Side-chain edits to an antibody Fv against a Synergistaceae PAS domain S-box protein

The site on this PAS domain S-box protein, from a Synergistaceae bacterium, posed a problem of mixed chemistry. Across a helix, a short turn and a strand, hydrophobic side chains lay interspersed with charged and polar ones, so a binder had to cover the former without stranding the latter. No binding was measured, and all structures and effects described here were computational predictions.

Target sequence, possibly one domain of the protein: MQNSLEDYSRIFDALLQNSQDAIALCDTDQVILKINRAFTELFGHTEEEAVGKRLDLLVATTPEMMASSDMQVDRIRIWEKVFTQAVHRTRKDGSTVPVSIEGNVFRLANGERLVLWNYREIPAEEGPGD

Starting Fv: VH: EVQLQQSGPELVQPGASVKISCKTSGYSFTFSDMHWVKQSHGKSLEWIGGIILNSGKTSYKQSFKDKATLTVDKSSSTAYMELNSLTSEDSAVYYCATNDLDYWGQGTLVTVSA VL: DILLTQSPAILSVSPGERVSFSCRASQSIESNLHWFQQRINGSPRLLIEYANRLQSGIPSRFSGSGSGTDFTLTINSVESEDIADYYCQQDYGVVLTFGSGTKLEIK

Here is the predicted structure of the unmutated complex.
Amino acid sequence: MQNSLEDYSRIFDALLQNSQDAIALCDTDQVILKINRAFTELFGHTEEEAVGKRLDLLVATTPEMMASSDMQVDRIRIWEKVFTQAVHRTRKDGSTVPVSIEGNVFRLANGERLVLWNYREIPAEEGPGD
Amino acid sequence: EVQLQQSGPELVQPGASVKISCKTSGYSFTFSDMHWVKQSHGKSLEWIGGIILNSGKTSYKQSFKDKATLTVDKSSSTAYMELNSLTSEDSAVYYCATNDLDYWGQGTLVTVSA
Amino acid sequence: DILLTQSPAILSVSPGERVSFSCRASQSIESNLHWFQQRINGSPRLLIEYANRLQSGIPSRFSGSGSGTDFTLTINSVESEDIADYYCQQDYGVVLTFGSGTKLEIK
């Protein structure tokens, strides 16, 4: 049998780590449970540094970014989804990066809700100006 | 290619209800939503609400909360909007549209007779 | 709700002229502002998403700019097929809102 829980866990990990989107898996309080390699490449936090921390305290460190994050958390509460939005976030080194963000809620078999956040860096060349 | 086909025009009397359908093809119900938009003749577009196609969860503009009911039938790939207690102010073209508003139905004209 | 104010209500220009449409949001929406065209008897058509990203199949004479609260749609050289109403729309807030529109007329 090739479909044990352990086999599916290994497949999930491979898919997660090979995704080009930066991914953070959070609980409903936005505490990080897991990130992928692309998250570390985009934002600079290692998984050891990130797990157990609130996502917005790592990547939304200005008052404007925090307000954006709060609105998206409210949307997760109401819709259980955040459709693609263009926002700014903060890397570990303090620099600002424009990203697209999506959020999705899913439920575990025990009824626990988790939030999957996807980020993609927005290239500077989109929008050639005024 | 995503296609949205809406039900035909409706001529109804005040106080009645109408149910508009929006049949989809080429549009994923797993990761998608449907939005509904009202346009009274010669006026701007007004968002009514949206529905997450996978879960059936809805969000409404407050002014439509008691007017519109959004539902979905996954087995037929069809979204619905029911408008109740119709008045002449509800006479408009109603559109369904995909989650980024990049694909729109052809519109359904609802006329509430005087 | 986030209010979008479009100005002017009507633009009347000659073919070949450059024209700009203004949209102002009641609060910052970053770059979450989208532009639509609606020709007479047609459904709305997405032109530009995220302030400045031209949709596939839209002529390059269309462009968008702005962020925060002030946004502009520009047609560099107006053609007769551009006669339409133009709307801005935001999806930053939980409630999606549209501007009141600007009508483009060709002299």
């Amino acid at each position: 049998m090739q479909n044990s829980l352990e086999d599916y866990s290994r497949i999930f990990d491979a898919l997660l780590q090979n995704s080009q989107d930066a991914i953070a898996l959070c609980d409903t309080d936005q505490v990080i449970l897991k990130i992928n390699r692309a998250f570390t490449e985009l934002f600079g936090h290692t998984e050891e540094e990130a797990v157990g921390k609130r996502l917005d305290l790592l990547v939304a460190t200005t008052p404007e970014m925090m307000a954006s994050s709060d609105m998206q958390v409210d949307r997760i509460r109401i819709w259980e989804k955040v459709f693609t939005q263009a926002v700014h976030r903060t890397r570990k080194d303090g620099s600002t990066v424009p990203v697209s963000i999506e959020g999705n809620v899913f439920r575990l078999a025990n009824g626990e809700r988790l939030v999957l956040w996807n980020y993609r860096e927005i290239p500077a060349e989109e929008g050639p100006g005024d | 290619e995503v296609q949205l086909q809406q039900s035909g025009p409706e001529l109804v009397q005040p106080g009645a209800s109408v149910k508009i359908s929006c049949k989809t093809s080429g549009y994923s119900f797993t990761f998608s939503d449907m939005h509904w938009v009202k346009q009274s003749h010669g006026k701007s577009l007004e968002w009514i609400g949206g529905i997450i196609l996978n879960s059936g969860k809805t969000s409404y503009k407050q002014s439509f909360k008691d007017k519109a009911t959004l539902t979905v039938d996954k087995s037929s790939s069809t979204a619905y909007m029911e408008l109740n207690s119709l008045t002449s102010e509800d006479s408009a073209v109603y559109y369904c549209a995909t989650n980024d508003l990049d694909y729109w139905g052809q519109g359904t004209l609802v006329t509430v007779s005087a | 709700d986030i209010l979008l104010t479009q100005s002017p209500a009507i633009l009347s220009v000659s073919p070949g002229e450059r024209v700009s449409f203004s949209c102002r949001a009641s609060q910052s929406i970053e770059s979450n502002l989208h532009w639509f065209q609606q020709r007479i008897n047609g459904s709305p058509r997405l032109l530009i998403e995220y302030a400045n990203r031209l949709q596939s199949g839209i002529p390059s004479r269309f462009s968008g700019s702005g962020s925060g609260t002030d946004f502009t749609l520009t047609i560099n050289s107006v053609e007769s097929e551009d006669i339409a109403d133009y709307y801005c729309q935001q999806d930053y807030g939980v409630v999606l809102t549209f501007g009141s529109g600007t009508k483009l007329e060709i002299k």

Binder residues are labelled HC (heavy chain) or LC (light chain) and numbered sequentially along each chain; unlabelled residues belong to the target. Initially, the HC lay against W79, E80, K81 and F83, while the LC reached from helical S68, M71, R75 and I78 to the strand around Q85. Each candidate was made from the current lead and compared with it.

The first candidate paired HC S32->N in CDR-H1 with LC G93->S in CDR-L3, and was a clear winner for predicted binding. HC S32 had made no lasting contact, whereas the longer asparagine just reached K81. LC S93 gave up the glycine's backbone hydrogen bond to R75 and only brushed M71 and R75. The pose shifted: HC K57 bonded to the R77 backbone, LC N32 bonded to T84 and HC I52 met E80, while HC D33 and HC N99 left F83. The gain may have come from this reseating. Both edits were carried forward.

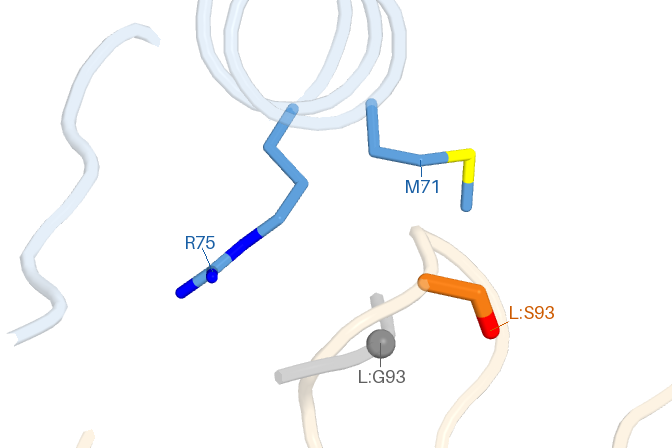
LC G93->S beside M71 and R75, with the old side chain gray, the new one orange and target residues blue. Only one of the repeated predictions is pictured each time, with dashes for its possible hydrogen bonds; the text counts only contacts that most of the models share.

Upon LC S31->Y, LC Y92->F and LC V94->I, the complex was predicted to form much less readily. In the current lead, LC S31 in CDR-L1 grazed Q85 and A86, LC Y92 rested on M71, and LC V94 fitted against D74, R75 and I78, its backbone bonded to W79. Two of the edits added bulk and may have crowded the interface, but the variant had no reliable pose in which to check this.

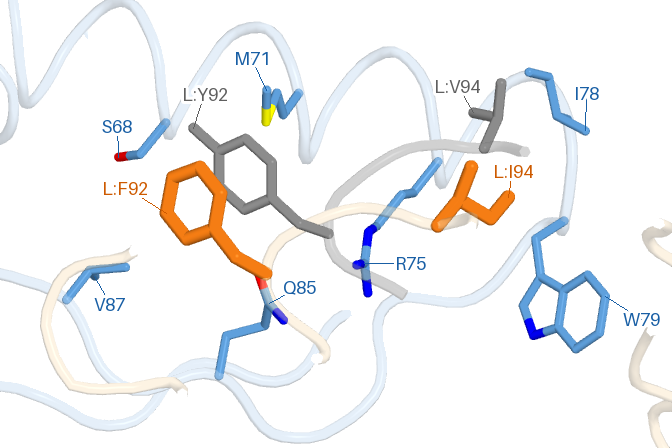
LC V94->I and LC Y92->F, with S68, M71, R75, I78, W79, Q85 and V87.

The candidate carrying HC H35->F, HC G50->W and LC Y50->R was modelled to bind far less tightly than the current lead. HC H35 and, marginally, HC G50 had bordered W79, while LC Y50 in CDR-L2 had covered F83 and Q85. No dependable pose emerged. Larger rings may have taken space that W79 needed, and arginine was plausibly a poor substitute for an aromatic face against F83.

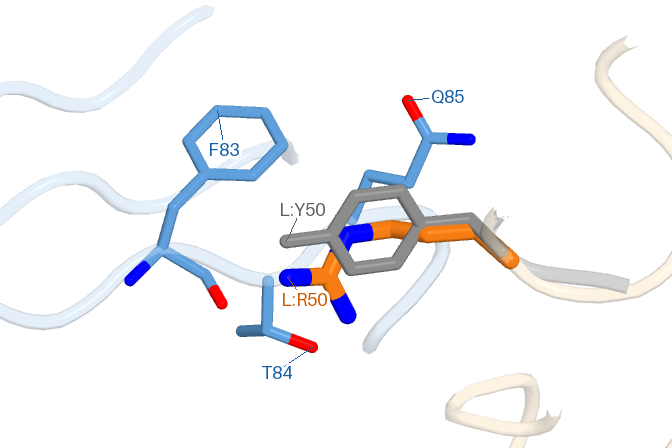
LC Y50->R near F83, T84 and Q85, with the variant laid onto the earlier design's pose.

The predicted outcome of HC D33->N with LC R53->F was an improvement in target engagement. HC D33 had only skimmed W79 and K81, but the asparagine hydrogen-bonded to the W79 backbone. An amide can donate to a backbone carbonyl where a carboxylate cannot, which may explain the gain. In CDR-L2, LC F53 kept the arginine's packing on Q85 without its hydrogen bond, and LC Y50 gained contact with T84. This candidate became the current lead.

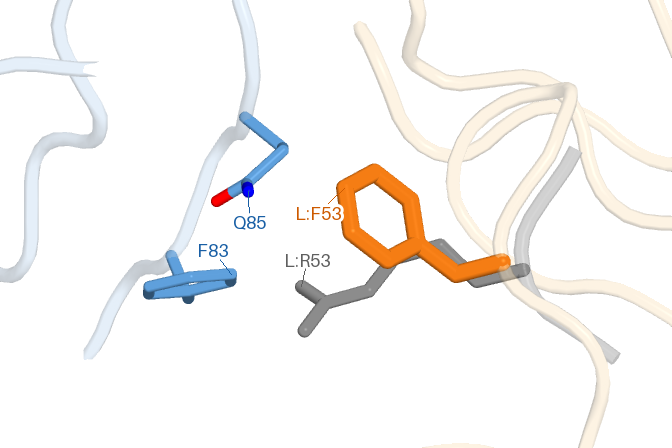
LC R53->F, with F83 and Q85.

Together, HC N33->Y, HC N99->S and LC N32->P weakened computed binding. HC Y33 packed on W79 and bonded to R75, but forfeited the bond to the W79 backbone. HC S99 in CDR-H3 lost a marginal contact with K81, and LC P32, lacking a donor, could not keep the bond to T84. HC H35 and LC V94 also lost contacts with W79, and a new bond from LC S31 to the Q85 backbone apparently did not compensate.

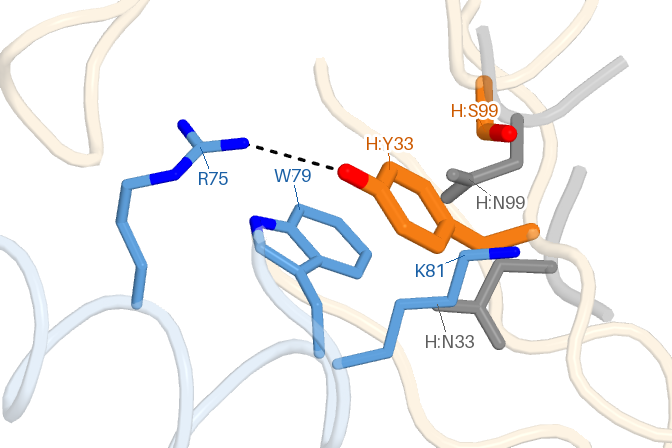
HC N33->Y and HC N99->S, with R75, W79 and K81.

When HC N33->E, LC F53->Y and LC V94->Q were assessed, the variant was expected to bind much less strongly than the current lead. Glutamate lay against W79 but could not donate to its backbone. LC Q94 retained most of the valine's contacts, although it left D74 and put a polar group beside I78. LC Y53 added a hydrogen bond to Q85, while LC D91 lost a salt bridge with R75. The return of an acid at HC 33 was one likely cost.

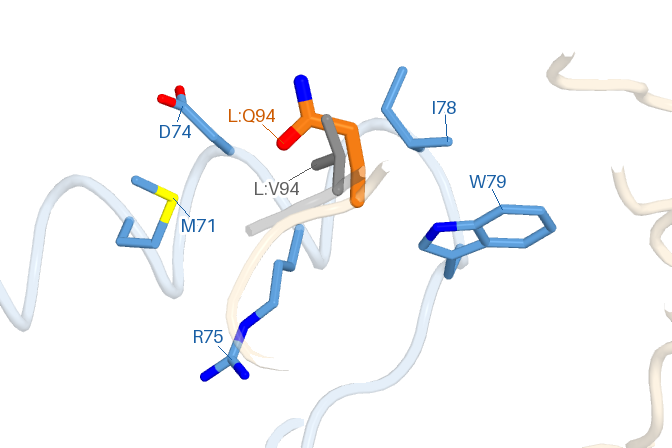
LC V94->Q, with M71, D74, R75, I78 and W79.

The CDR-L1 pair LC E30->L and LC N32->S was a heavy loser for predicted binding. LC E30 had bonded to S68 while lying on V87, and LC N32 had bonded to T84. Leucine cannot hydrogen-bond through its side chain, and serine may have been too short to reach T84, although the pose was too uncertain to confirm either explanation.

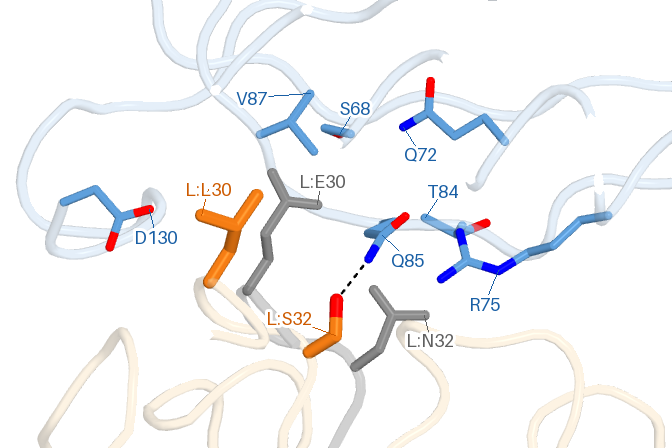
LC E30->L and LC N32->S, with S68, Q72, R75, T84, Q85, V87 and D130.

With HC N32->G and LC E30->Q, the modelled complex formed far less readily. HC N32 was hydrogen-bonded to K81 in the current lead, and glycine left no stable contact there; it may also have loosened CDR-H1. LC Q30 still bonded to S68 but no longer packed on V87, and the LC V94 backbone lost its bond to W79.

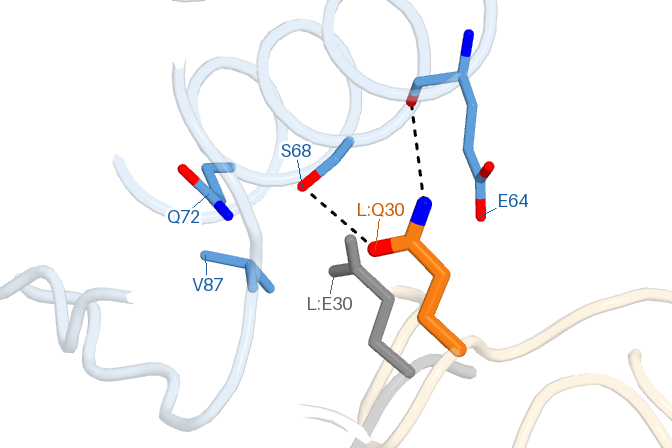
LC E30->Q, with E64, S68, Q72 and V87.

The variant with HC F31->N, HC I52->N and LC F53->R was predicted to bind more tightly than the current lead. In CDR-H2, HC I52 had simply rested on W79 and E80, whereas asparagine bonded to both the I78 backbone and E80, suggesting that this turn suited a polar partner. HC N31 kept the bond to K81, which used the binder's backbone and needed no ring. The restored LC R53 regained its bond to Q85, and HC N33 now also packed on W79. Although the LC D91 salt bridge to R75 and the LC V94 bond to W79 disappeared, all three edits were carried forward.

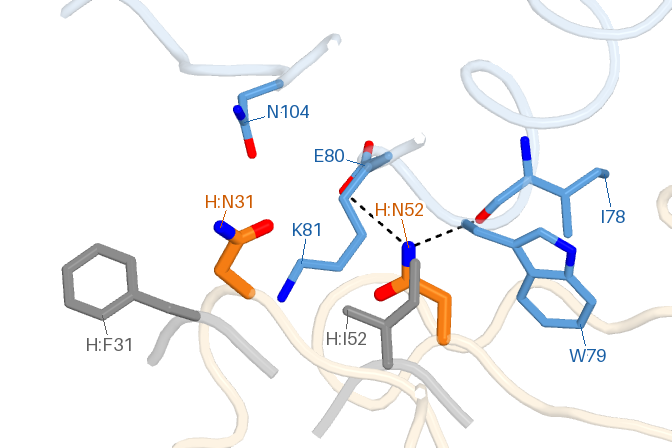
HC I52->N and HC F31->N, with I78, W79, E80, K81 and N104.

For HC N52->G with LC Y92->N, the computed outcome was a large loss of engagement. Glycine removed the bonds to I78 and E80, and LC N92 only grazed M71, Q72 and R75 where the tyrosine had packed on M71. Methionine sits well against aromatic rings, so both edits probably cost something. The LC V94 bond to W79 returned without rescuing the candidate.

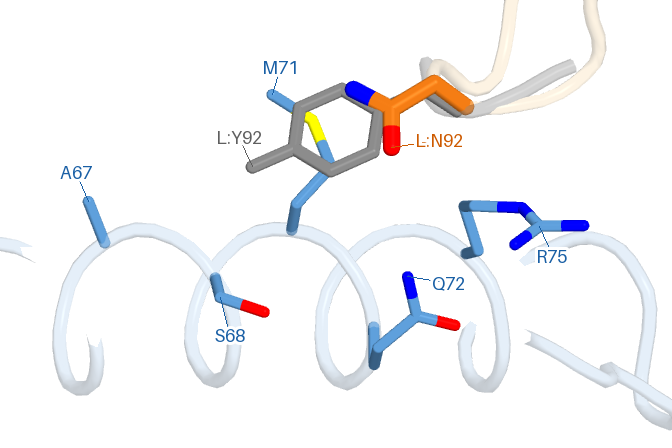
LC Y92->N, with A67, S68, M71, Q72 and R75.

The effect of HC G50->I and LC S31->W was to weaken predicted binding sharply. Both added packing, the isoleucine on W79 and the tryptophan on A86, V87 and H88 in place of the serine's contact with Q85. However, HC N52 lost its bond to the I78 backbone and HC K57 came close to the like-charged R107, although LC S93 gained a backbone bond to R75. The extra bulk may have disturbed the polar fit.

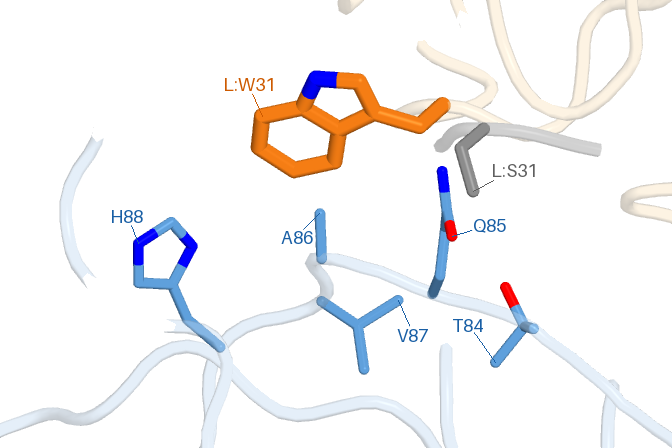
LC S31->W, with T84, Q85, A86, V87 and H88.

Assessed together, HC S55->R, LC S31->G and LC N32->Y gave a variant expected to bind far less strongly than the current lead. HC S55 had merely brushed R107; the arginine formed a salt bridge with E80 but approached R113. LC G31 left Q85, and LC Y32 exchanged the T84 bond for extensive contacts with Q72, R75, F83 and Q85. The pose moved, LC D91 paired with K81, and HC N31, HC N32 and HC N52 lost their bonds to K81 or I78. The new contacts seemed a poor trade for those displaced.

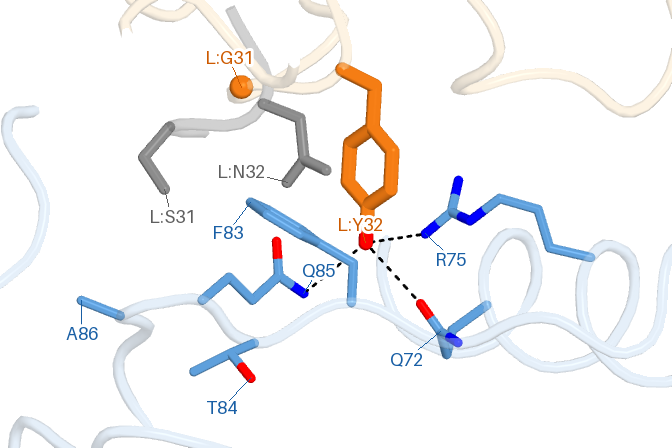
LC N32->Y and LC S31->G, with Q72, R75, F83, T84, Q85 and A86.

The combination of HC H35->E and LC Y92->F was a decided loser for modelled binding. Phenylalanine packed on M71 as tyrosine had, but glutamate abandoned the histidine's contact with W79. HC W47 also left W79, and the bonds from HC N33 to W79 and HC N52 to E80 were lost. This pointed to the acid disrupting the pocket around W79, though a cost from removing the tyrosine hydroxyl could not be excluded.

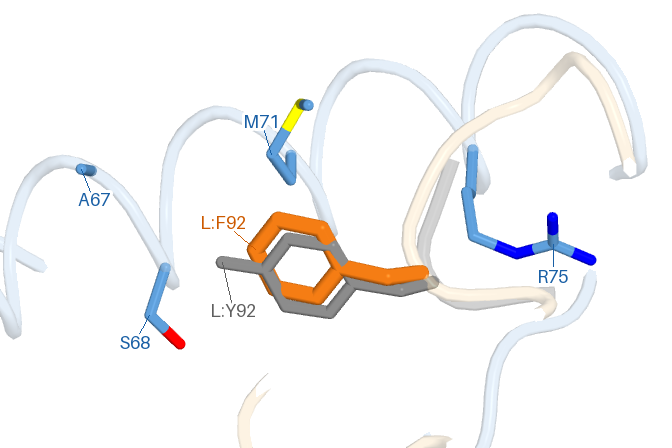
LC Y92->F, with A67, S68, M71 and R75.

Upon HC N99->Q and LC E30->Q, the complex was computed to form much less readily. HC Q99 still lay against K81, and LC Q30 kept both the S68 bond and the V87 packing, so the contacts did not explain the result. Both candidates containing LC Q30 fared badly, hinting that the negative charge mattered, but each carried a second edit.

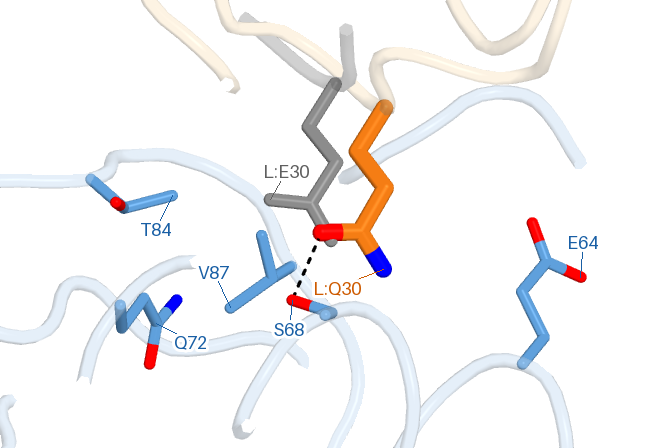
LC E30->Q, with E64, S68, Q72, T84 and V87.

The complex with the HC N33->H, LC R53->K and LC V94->S variant was predicted to be far less tight than that of the current lead. Histidine kept the packing on W79 but not the backbone bond, although HC N52 picked one up. LC K53 traded the Q85 hydrogen bond for a salt bridge with E126. LC S94 only skimmed R75, I78 and W79, probably being too small and polar to replace the valine's packing.

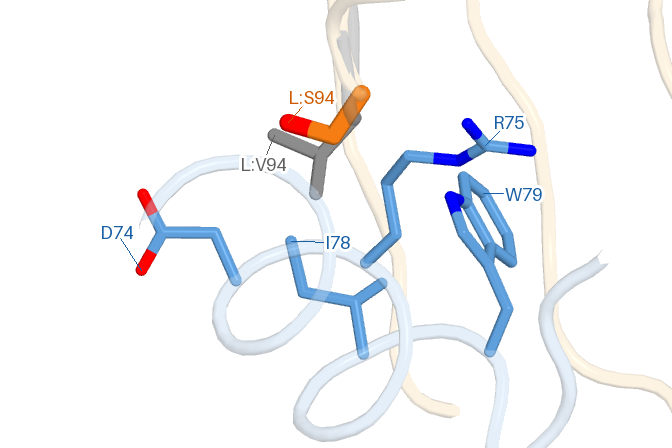
LC V94->S, with D74, R75, I78 and W79.

The expected outcome of HC S55->A, LC Y50->R and LC Y92->F was a steep loss of engagement. Alanine dropped a faint contact with R107, and LC F92 stayed on M71 while adding a backbone bond to R75. LC R50 scarcely reached F83 and T84, where tyrosine had covered F83 and Q85. K81 exchanged its bonds with HC N31 and HC N32 for salt bridges with HC D100 and LC D91, and HC N52 lost its bond to I78. Removing the LC Y50 ring may have unsettled the interface.

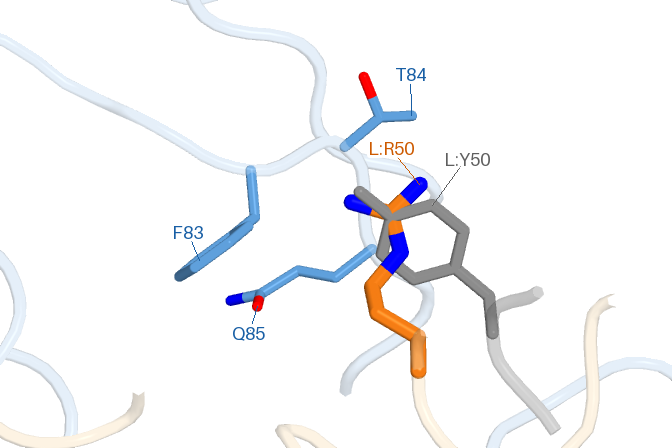
LC Y50->R, with F83, T84 and Q85.

The best design overall was the ninth candidate, which had a confidently modelled interface and was predicted to bind far better than the starting Fv. It differed from the start by HC F31->N, HC S32->N, HC D33->N, HC I52->N and LC G93->S, with LC R53 restored.

Final Fv: VH: EVQLQQSGPELVQPGASVKISCKTSGYSFTNNNMHWVKQSHGKSLEWIGGINLNSGKTSYKQSFKDKATLTVDKSSSTAYMELNSLTSEDSAVYYCATNDLDYWGQGTLVTVSA VL: DILLTQSPAILSVSPGERVSFSCRASQSIESNLHWFQQRINGSPRLLIEYANRLQSGIPSRFSGSGSGTDFTLTINSVESEDIADYYCQQDYSVVLTFGSGTKLEIK

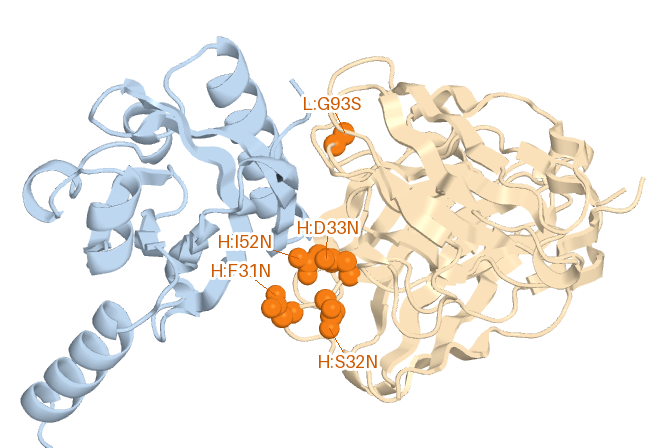
The whole final complex, with the target pale blue, the binder pale orange and side chains that differ from the start as orange spheres.

Because every candidate combined edits, preferences at single positions remained inferences. The predictions favored small, neutral hydrogen-bonding side chains along the target's I78 to K81 turn: asparagine at HC 32 for K81, at HC 33 for the W79 backbone, and at HC 52 for I78 and E80. They favored keeping W79 bordered by HC H35, HC W47 and HC S59, with glycine leaving room at HC 50. On the LC, they favored tyrosine at 50 over F83 and Q85, tyrosine at 92 on M71, a compact valine at 94 against R75 and I78, glutamate at 30 for S68 and V87, and asparagine at 32 for T84. LC 53 accommodated either arginine or phenylalanine against Q85.

The predictions disfavored candidates with acids near W79, bulk at HC 50 or LC 31, arginine at LC 50, or glycine in place of the bonding asparagines. Added packing and salt bridges brought no predicted benefit when they came at the expense of the hydrogen bonds along the turn.